Student: The target is an RNA polymerase sigma factor 70 region 4 type 2 domain-containing protein from Oceanobacillus.

Target sequence: MKEIGNHIIKRVRKGNNQAFQKLVQHYQHSIYTLSILMLGNEKKAEVLATETFLYAYSHINDYIKADMKFSVWLYQSMASLAQRQLEEGCNKRDAKMKISTEGILLYLLNIPFKKRLAIILNCCYHLSEREISEVLHTPRSEIRSYIYQVREKLAKELRCADSIKEADFLCSLG

Starting nanobody, numbered sequentially: QVQLQESGGGLVQAGGSLRLSCAASGNTFSYYALGWYRQAPGKEREFVAAISERGITAYADSVKGRFTISRDNAKNTVYLQMNSLKPEDTAVYYCASLLRNYWGQGTQVTVSS

The predicted pose of the binder on its target:
Amino acid sequence: MKEIGNHIIKRVRKGNNQAFQKLVQHYQHSIYTLSILMLGNEKKAEVLATETFLYAYSHINDYIKADMKFSVWLYQSMASLAQRQLEEGCNKRDAKMKISTEGILLYLLNIPFKKRLAIILNCCYHLSEREISEVLHTPRSEIRSYIYQVREKLAKELRCADSIKEADFLCSLG
Amino acid sequence: QVQLQESGGGLVQAGGSLRLSCAASGNTFSYYALGWYRQAPGKEREFVAAISERGITAYADSVKGRFTISRDNAKNTVYLQMNSLKPEDTAVYYCASLLRNYWGQGTQVTVSS
């Protein structure tokens, strides 16, 4: 993922609406896609994506102090908001909302939050274990273990003729 | 189709207060973030405040402590309470959605010295 230019971030800090629109446009697809994969609900994903960008605007100075890529900081912000949203709304999927919740997506929605986010960020968004550790506030060794466990379970659960192709498809979404 | 309609603008002396309203109609936006932007003559449009469906807010630094955004989801309406108004707050205020690029027509706020 190409990072947005620092000059845009500086203008957002000063309240420039066009810079904020550029920031949203640059990251909107990736944040909305991640929100869908994490929540399995279009309405909840819209809310999460919106709140992620509001949070980023309000706390943009915290990013300036952070030693990480803006995308990593943005995913970290989204992860915190997503976890709060799931705790408030219980861990259930809106079954009528997703026509694409069959197969690999349905499997992902049944994985616990941290493991689900770790595999998606690693395989689809190509984040390193260190970057995922920053997103989840979780030691790198645990991130490595989560990714291993999910890949092992995925191999066992999807042993039909297309299971490897479905895993490769998921990893190509990022 | 979504329509956003602002109201509550007007002329007020410095130090005064105004309350802006933004009603959403057409398709329901009660679960979208709505907010306020403003544009003074000859200047770029700037962000003022926004509020999510769950009540998470963001404010521009220039209005923190003076402006309060709130929402009534039953009425699909967002409010901007503007206190301690300054001549620098003079602008056309627009209601807008954060992610969907829907905009109202604007309401004029004029703060006299």

Tutor: Every structure and binding outcome here is computed; none is measured.

Student: The binder's Tyr59, in CDR2, only grazes the target's Tyr57 and Ser58. Does Y59E loosen the hold on the target?

Tutor: No, the predicted hold is about the same. Glu59 just brushes Tyr57, so this position probably contributes little. The starting sequence remains the working design.

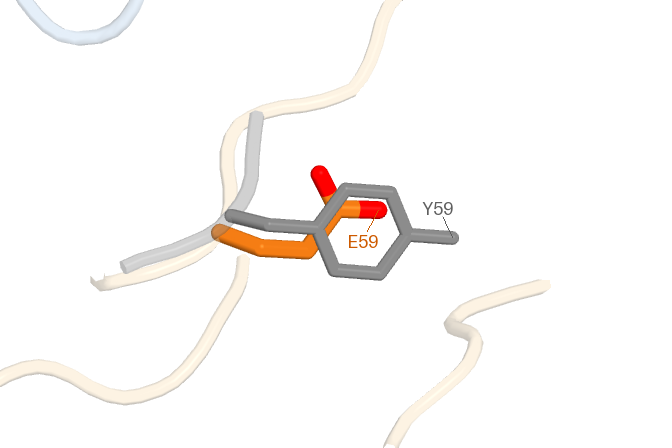
Y59E, with no target residue near enough to draw; close-ups show old side chains gray, new ones orange and target residues blue. The close-ups each come from a single predicted structure, whose polar contacts are dashed; a bond that most other predictions lack is treated as absent in the text.

Student: Leu99, in CDR3, rests against the target's Ala49, Thr50 and Phe53. Is L99V an upgrade?

Tutor: No, a predicted downgrade, with no reliable binding pose. Valine is shorter and may not reach that helical surface. Leu99 stays.

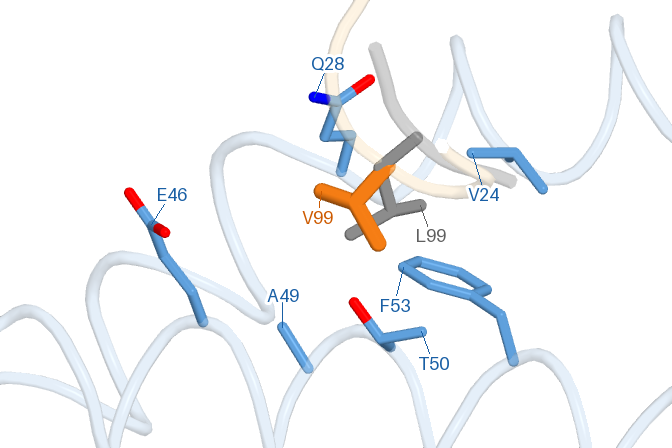
L99V with target residues including Ala49, Thr50 and Phe53.

Student: Its neighbor Arg100 forms a salt bridge with the target's Glu46. Does R100L improve or spoil binding?

Tutor: It is predicted to spoil it badly, leaving the pose uncertain. Leucine offers that carboxylate neither charge nor a hydrogen bond, which may be why. We keep Arg100.

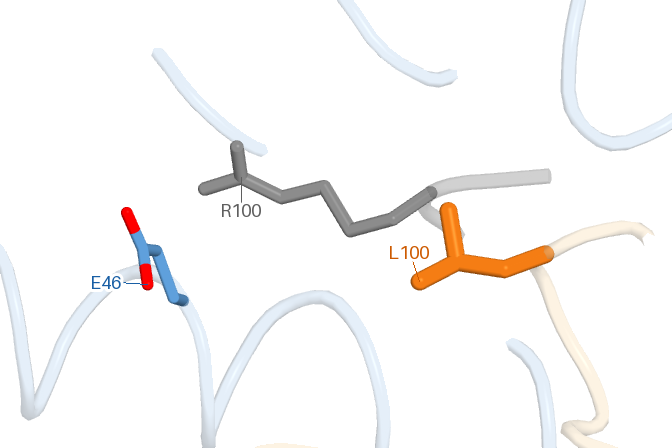
R100L with the target's Glu46.

Student: In CDR2, Ile51 skims the target's Leu54, while Arg54 forms salt bridges with its Glu51 and Glu88. Could I51W/R54Y weaken the interaction?

Tutor: Yes, it likely weakens it greatly, and no dependable pose emerges. Lost charge pairing or tryptophan's bulk could be responsible; this step cannot separate them. Neither substitution is kept.

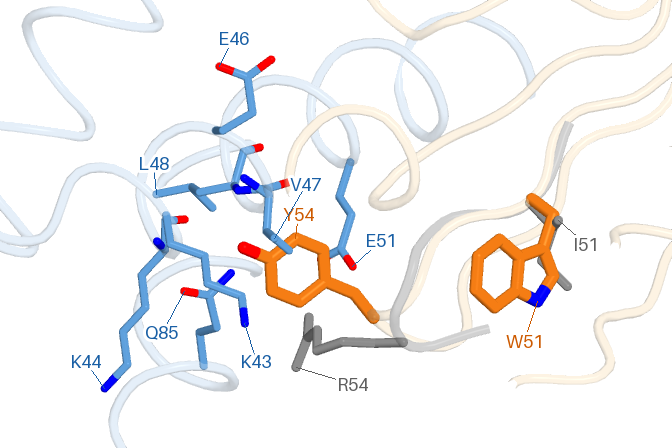
I51W/R54Y laid onto the earlier pose, with target residues including Val47, Glu51 and Gln85.

Student: Tyr31, in CDR1, lies against the target's Lys43. Does Y31E reduce the binder's hold?

Tutor: Yes, the modelled hold is reduced and the pose becomes doubtful, so Tyr31 stays. Glutamate might seem a good partner for lysine, but the target's Glu46 is also nearby and may repel it.

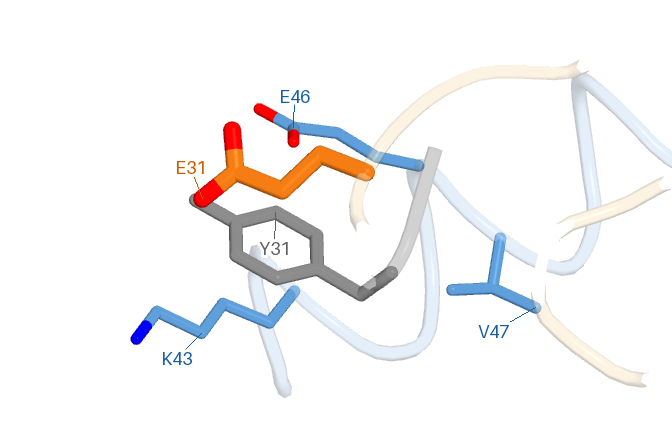
Y31E with the target's Lys43, Glu46 and Val47.

Student: Back to Arg100, paired with the target's Glu46. Is R100I an upgrade?

Tutor: No, a large predicted downgrade without a trustworthy pose, so we discard it. Like leucine, isoleucine presumably leaves Glu46 without a polar partner.

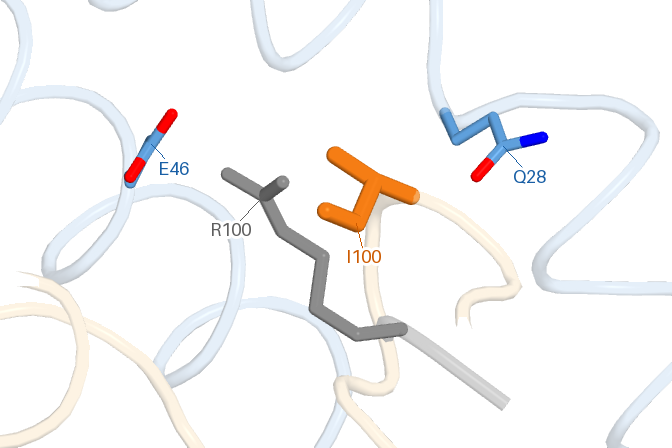
R100I with the target's Gln28 and Glu46.

Student: Ile56, in CDR2, leans on the target's Glu51, and Arg100 still pairs with its Glu46. Does I56R/R100H help or harm binding?

Tutor: It is predicted to help greatly, and this becomes the working design. Arg56 lies along the target's Glu51, Leu54 and Tyr55 and forms a salt bridge with Glu51, despite the like charge of the target's Arg84 nearby. His100 touches and hydrogen-bonds to Glu46, so a polar partner may suffice there.

Elsewhere, the binder's Arg54 loses its bridge to Glu51, Tyr31 gains contact with Glu46, and Leu99 trades the target's Ala49 for Gln28. The substitutions come together, so neither can claim the gain alone.

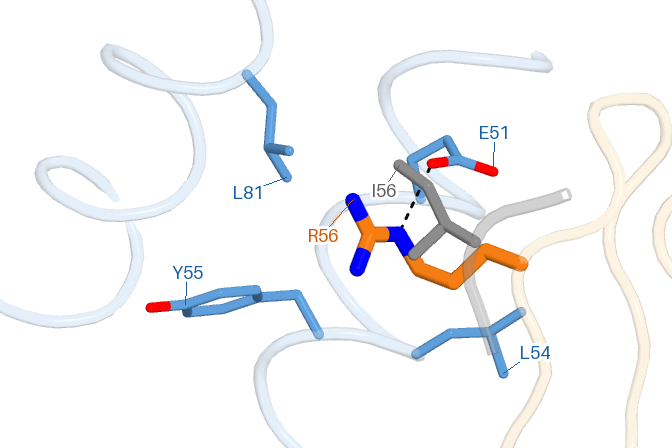
I56R with the target's Glu51, Leu54, Tyr55 and Leu81.

Student: The binder's Tyr32, in CDR1, also presses against the target's Glu46. Could Y32H weaken the interaction?

Tutor: Yes, the prediction is much weaker, so Tyr32 stays. His32 hydrogen-bonds to Glu46, and Leu99 regains the target's Ala49, but Leu99 loses Gln28 and the binder's Leu98 loses Thr50. The larger ring may help seat CDR3, something a new hydrogen bond apparently cannot replace.

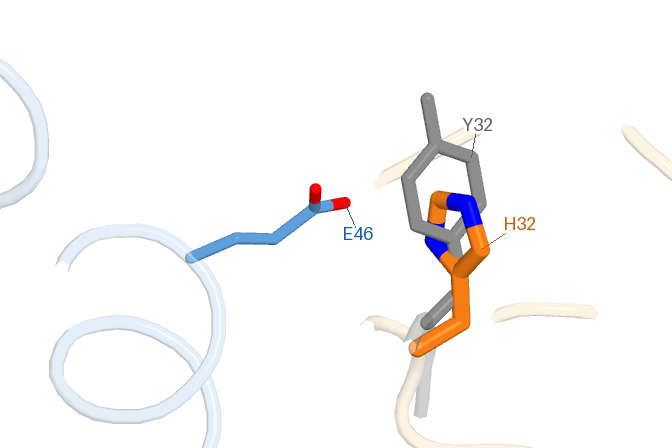
Y32H with the target's Glu46.

Student: Arg56 now pairs with the target's Glu51 and covers its Leu54 and Tyr55. Does R56D loosen the hold?

Tutor: Yes, the computed hold drops sharply, with no settled pose. Aspartate probably lacks the reach for that packing and brings a negative charge toward Glu51. Arg56 remains.

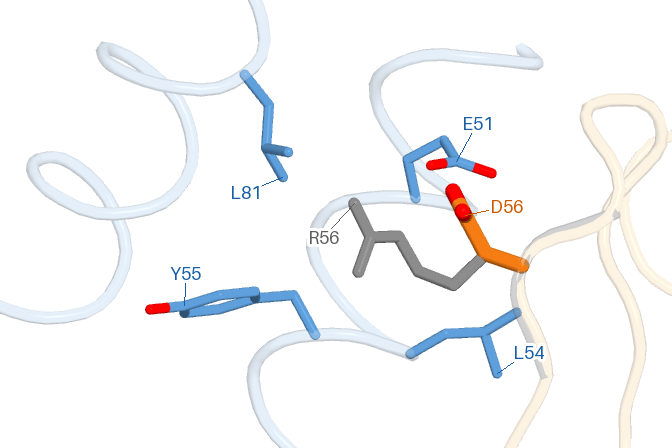
R56D laid onto the earlier pose, with the target's Glu51, Leu54, Tyr55 and Leu81.

Student: Leu99 currently touches the target's Gln28, Thr50 and Phe53. Is L99F an upgrade?

Tutor: No, a steep predicted downgrade with no convincing pose, and we drop it. The rigid ring may be too broad for this space, so hydrophobicity alone seems insufficient.

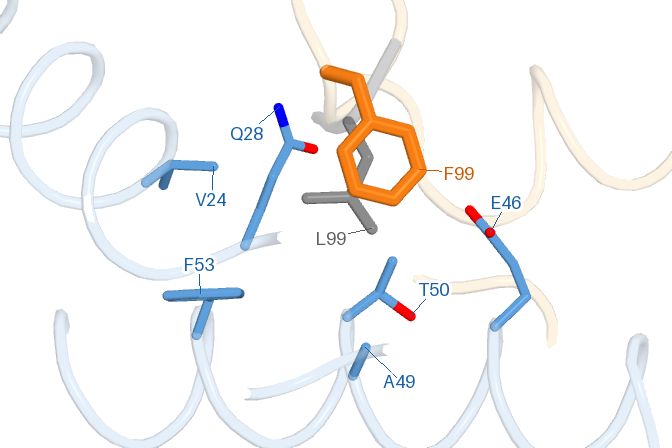
L99F laid onto the earlier pose, with target residues including Gln28, Thr50 and Phe53.

Student: With Leu99 against those same residues, does L99M improve or spoil binding?

Tutor: It is predicted to improve it, and joins the working design. Met99 keeps those contacts and adds the target's Ala49, while the binder's Ser52 settles against Glu51. A long, flexible, unbranched chain plausibly fits where valine falls short and phenylalanine crowds.

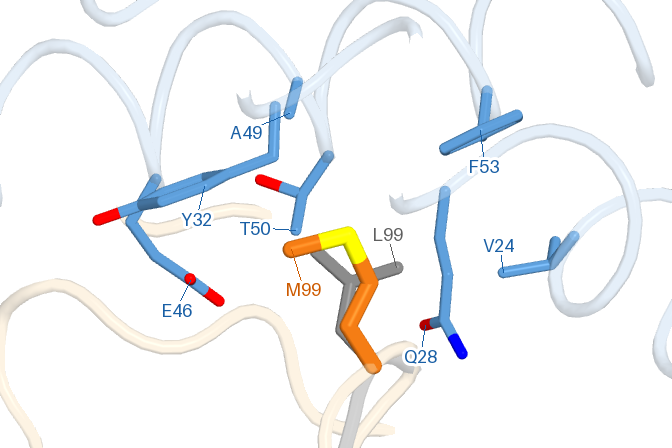
L99M with target residues including Gln28, Ala49, Thr50 and Phe53.

Student: Ser30, in CDR1, makes no lasting contact with the target. Could S30R weaken the interaction?

Tutor: Unlikely; it should stay similar. Arg30 finds no steady partner either, and Tyr31 loses its contact with the target's Glu46 at little apparent cost. We keep Ser30.

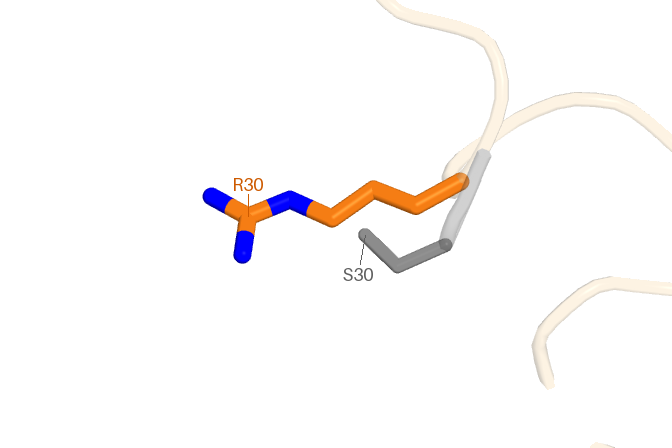
S30R, with no target residue near enough to draw.

Student: Arg54 lies on the target's Val47 and Glu51 and pairs with Glu88. Arg56 pairs with Glu51 and touches Leu54 and Tyr55. Does R54Y/R56M reduce the hold?

Tutor: Yes, the predicted hold is far poorer and the pose unreliable, so both arginines stay. Removing their charges from this acidic patch is a likely cause. R54Y again comes with another substitution, so its own effect is unknown.

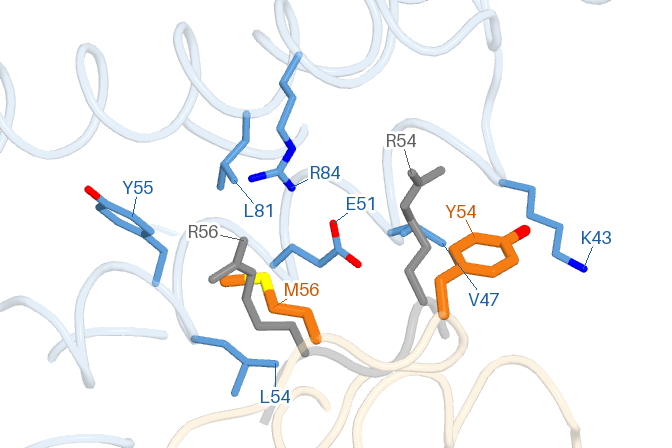
R54Y/R56M with target residues including Val47, Glu51, Leu54 and Tyr55.

Student: Tyr31 sits against the target's Lys43 and Glu46. Is Y31V an upgrade?

Tutor: Yes, a predicted upgrade, and it enters the working design. Val31 keeps both contacts, suggesting that a compact, uncharged group suffices where glutamate fares poorly.

The framework also gains contacts: Tyr37 meets the target's Gln21, the binder's own Glu46 hydrogen-bonds to the backbone of the target's Asn16, and Asp61 forms a salt bridge with the target's Arg13. The binder may sit slightly differently, though the local contacts don't explain these distant gains.

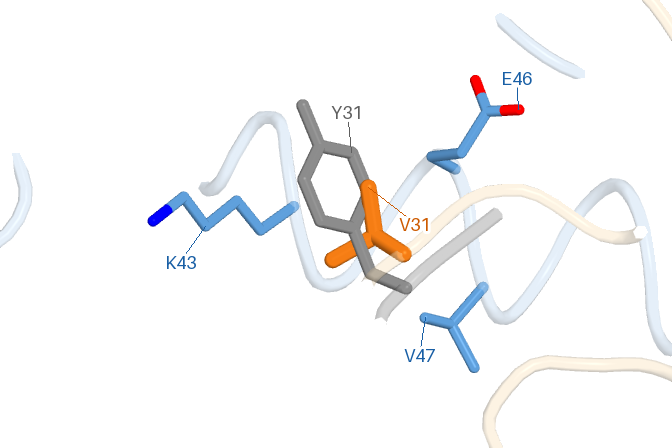
Y31V with the target's Lys43, Glu46 and Val47.

Student: Leu98, in CDR3, nestles against the target's Phe20, Thr50 and Leu54. Does L98A help or harm binding?

Tutor: It is expected to harm it severely, and no clear pose remains. Alanine probably leaves a gap over this largely hydrophobic patch. Leu98 stays.

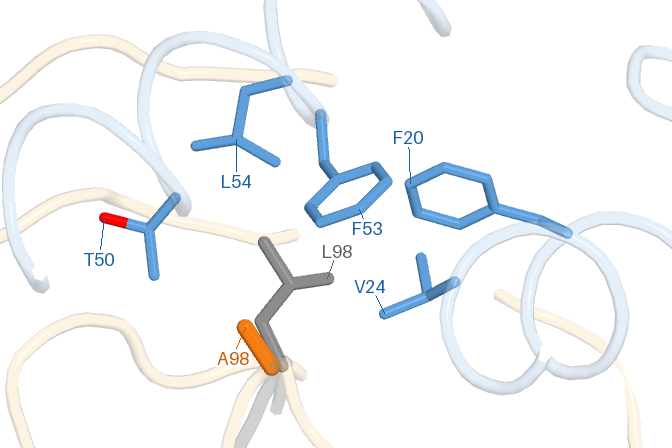
L98A laid onto the earlier pose, with target residues including Phe20, Thr50 and Leu54.

Student: Ala58, in CDR2, touches the target's Tyr57. Could A58Y weaken the interaction?

Tutor: Yes, it likely weakens it greatly, leaving the placement in doubt. Where a methyl group already reaches the target, there may be no room for a ring. We retain Ala58.

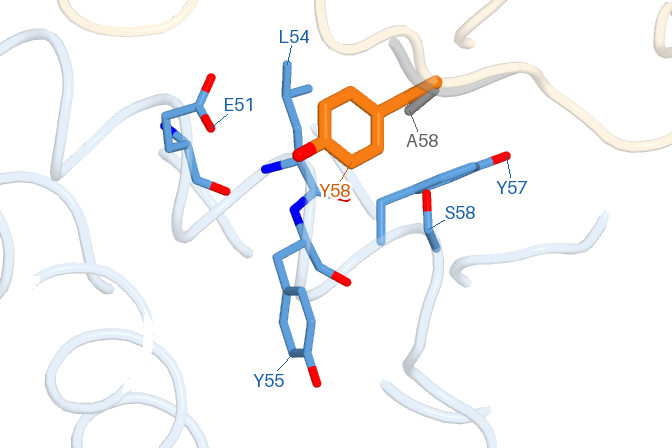
A58Y laid onto the earlier pose, with target residues including Leu54, Tyr57 and Ser58.

Student: Ala50, also in CDR2, makes only glancing contact with the target's Leu54. Does A50K loosen the hold?

Tutor: Yes, the modelled hold is much weaker, with no credible pose, so Ala50 stays. Lysine would probably push a long, charged chain into hydrophobic surroundings. Light contact need not mean spare room.

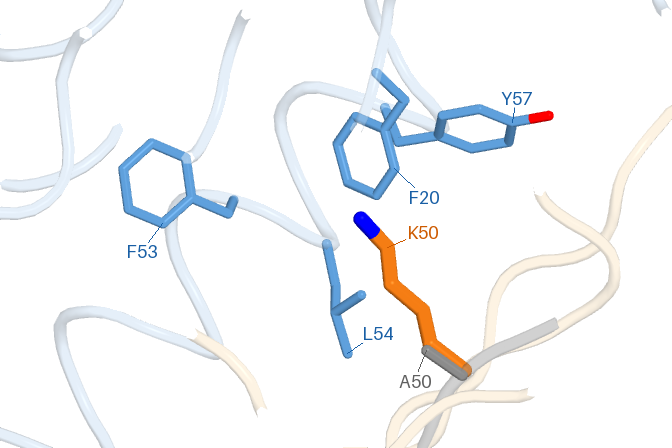
A50K laid onto the earlier pose, with the target's Phe20, Phe53, Leu54 and Tyr57.

Student: Which design comes out best overall?

Tutor: The one carrying Y31V/I56R/L99M/R100H, predicted to bind far better than the start and with a confidently modelled interface.

Its sequence is: QVQLQESGGGLVQAGGSLRLSCAASGNTFSVYALGWYRQAPGKEREFVAAISERGRTAYADSVKGRFTISRDNAKNTVYLQMNSLKPEDTAVYYCASLMHNYWGQGTQVTVSS

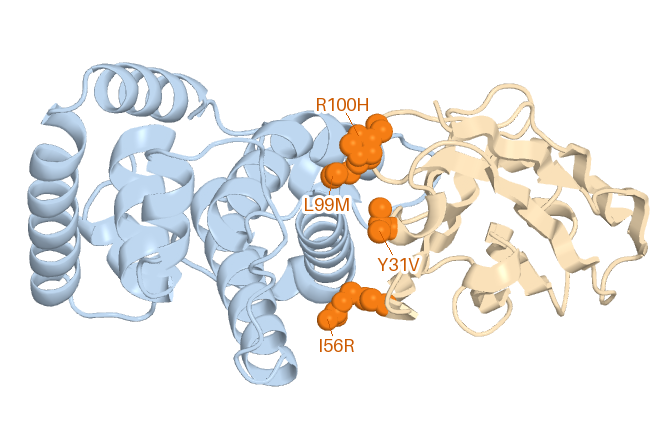
The final complex, with the target pale blue, the binder pale orange and side chains that differ from the start as orange spheres.

Student: What does this target want from a binder?

Tutor: The predictions favor well-fitted hydrophobic side chains flanked by partners for the target's glutamates. At the center, they favor the binder's Leu98 against the target's Phe20, Thr50 and Leu54, and flexible Met99 against Gln28, Ala49, Thr50 and Phe53.

On one side, the binder's Arg54 and Arg56 pair with the target's Glu88 and Glu51, respectively. On the other, the target's Glu46 seems to want a hydrogen-bond donor at binder position 100, such as histidine or arginine, and Tyr32's ring beside it. Compact, uncharged valine suits binder position 31, while the substitutions at 30 and 59 make little difference.

In the binder, the predictions argue against shrinking Leu98, putting valine or phenylalanine at 99, placing aliphatic residues at 100 and swapping Tyr32 for histidine. They also disfavor acidic residues at 31 or 56, removing both CDR2 arginines, and large side chains in place of Ala50 or Ala58.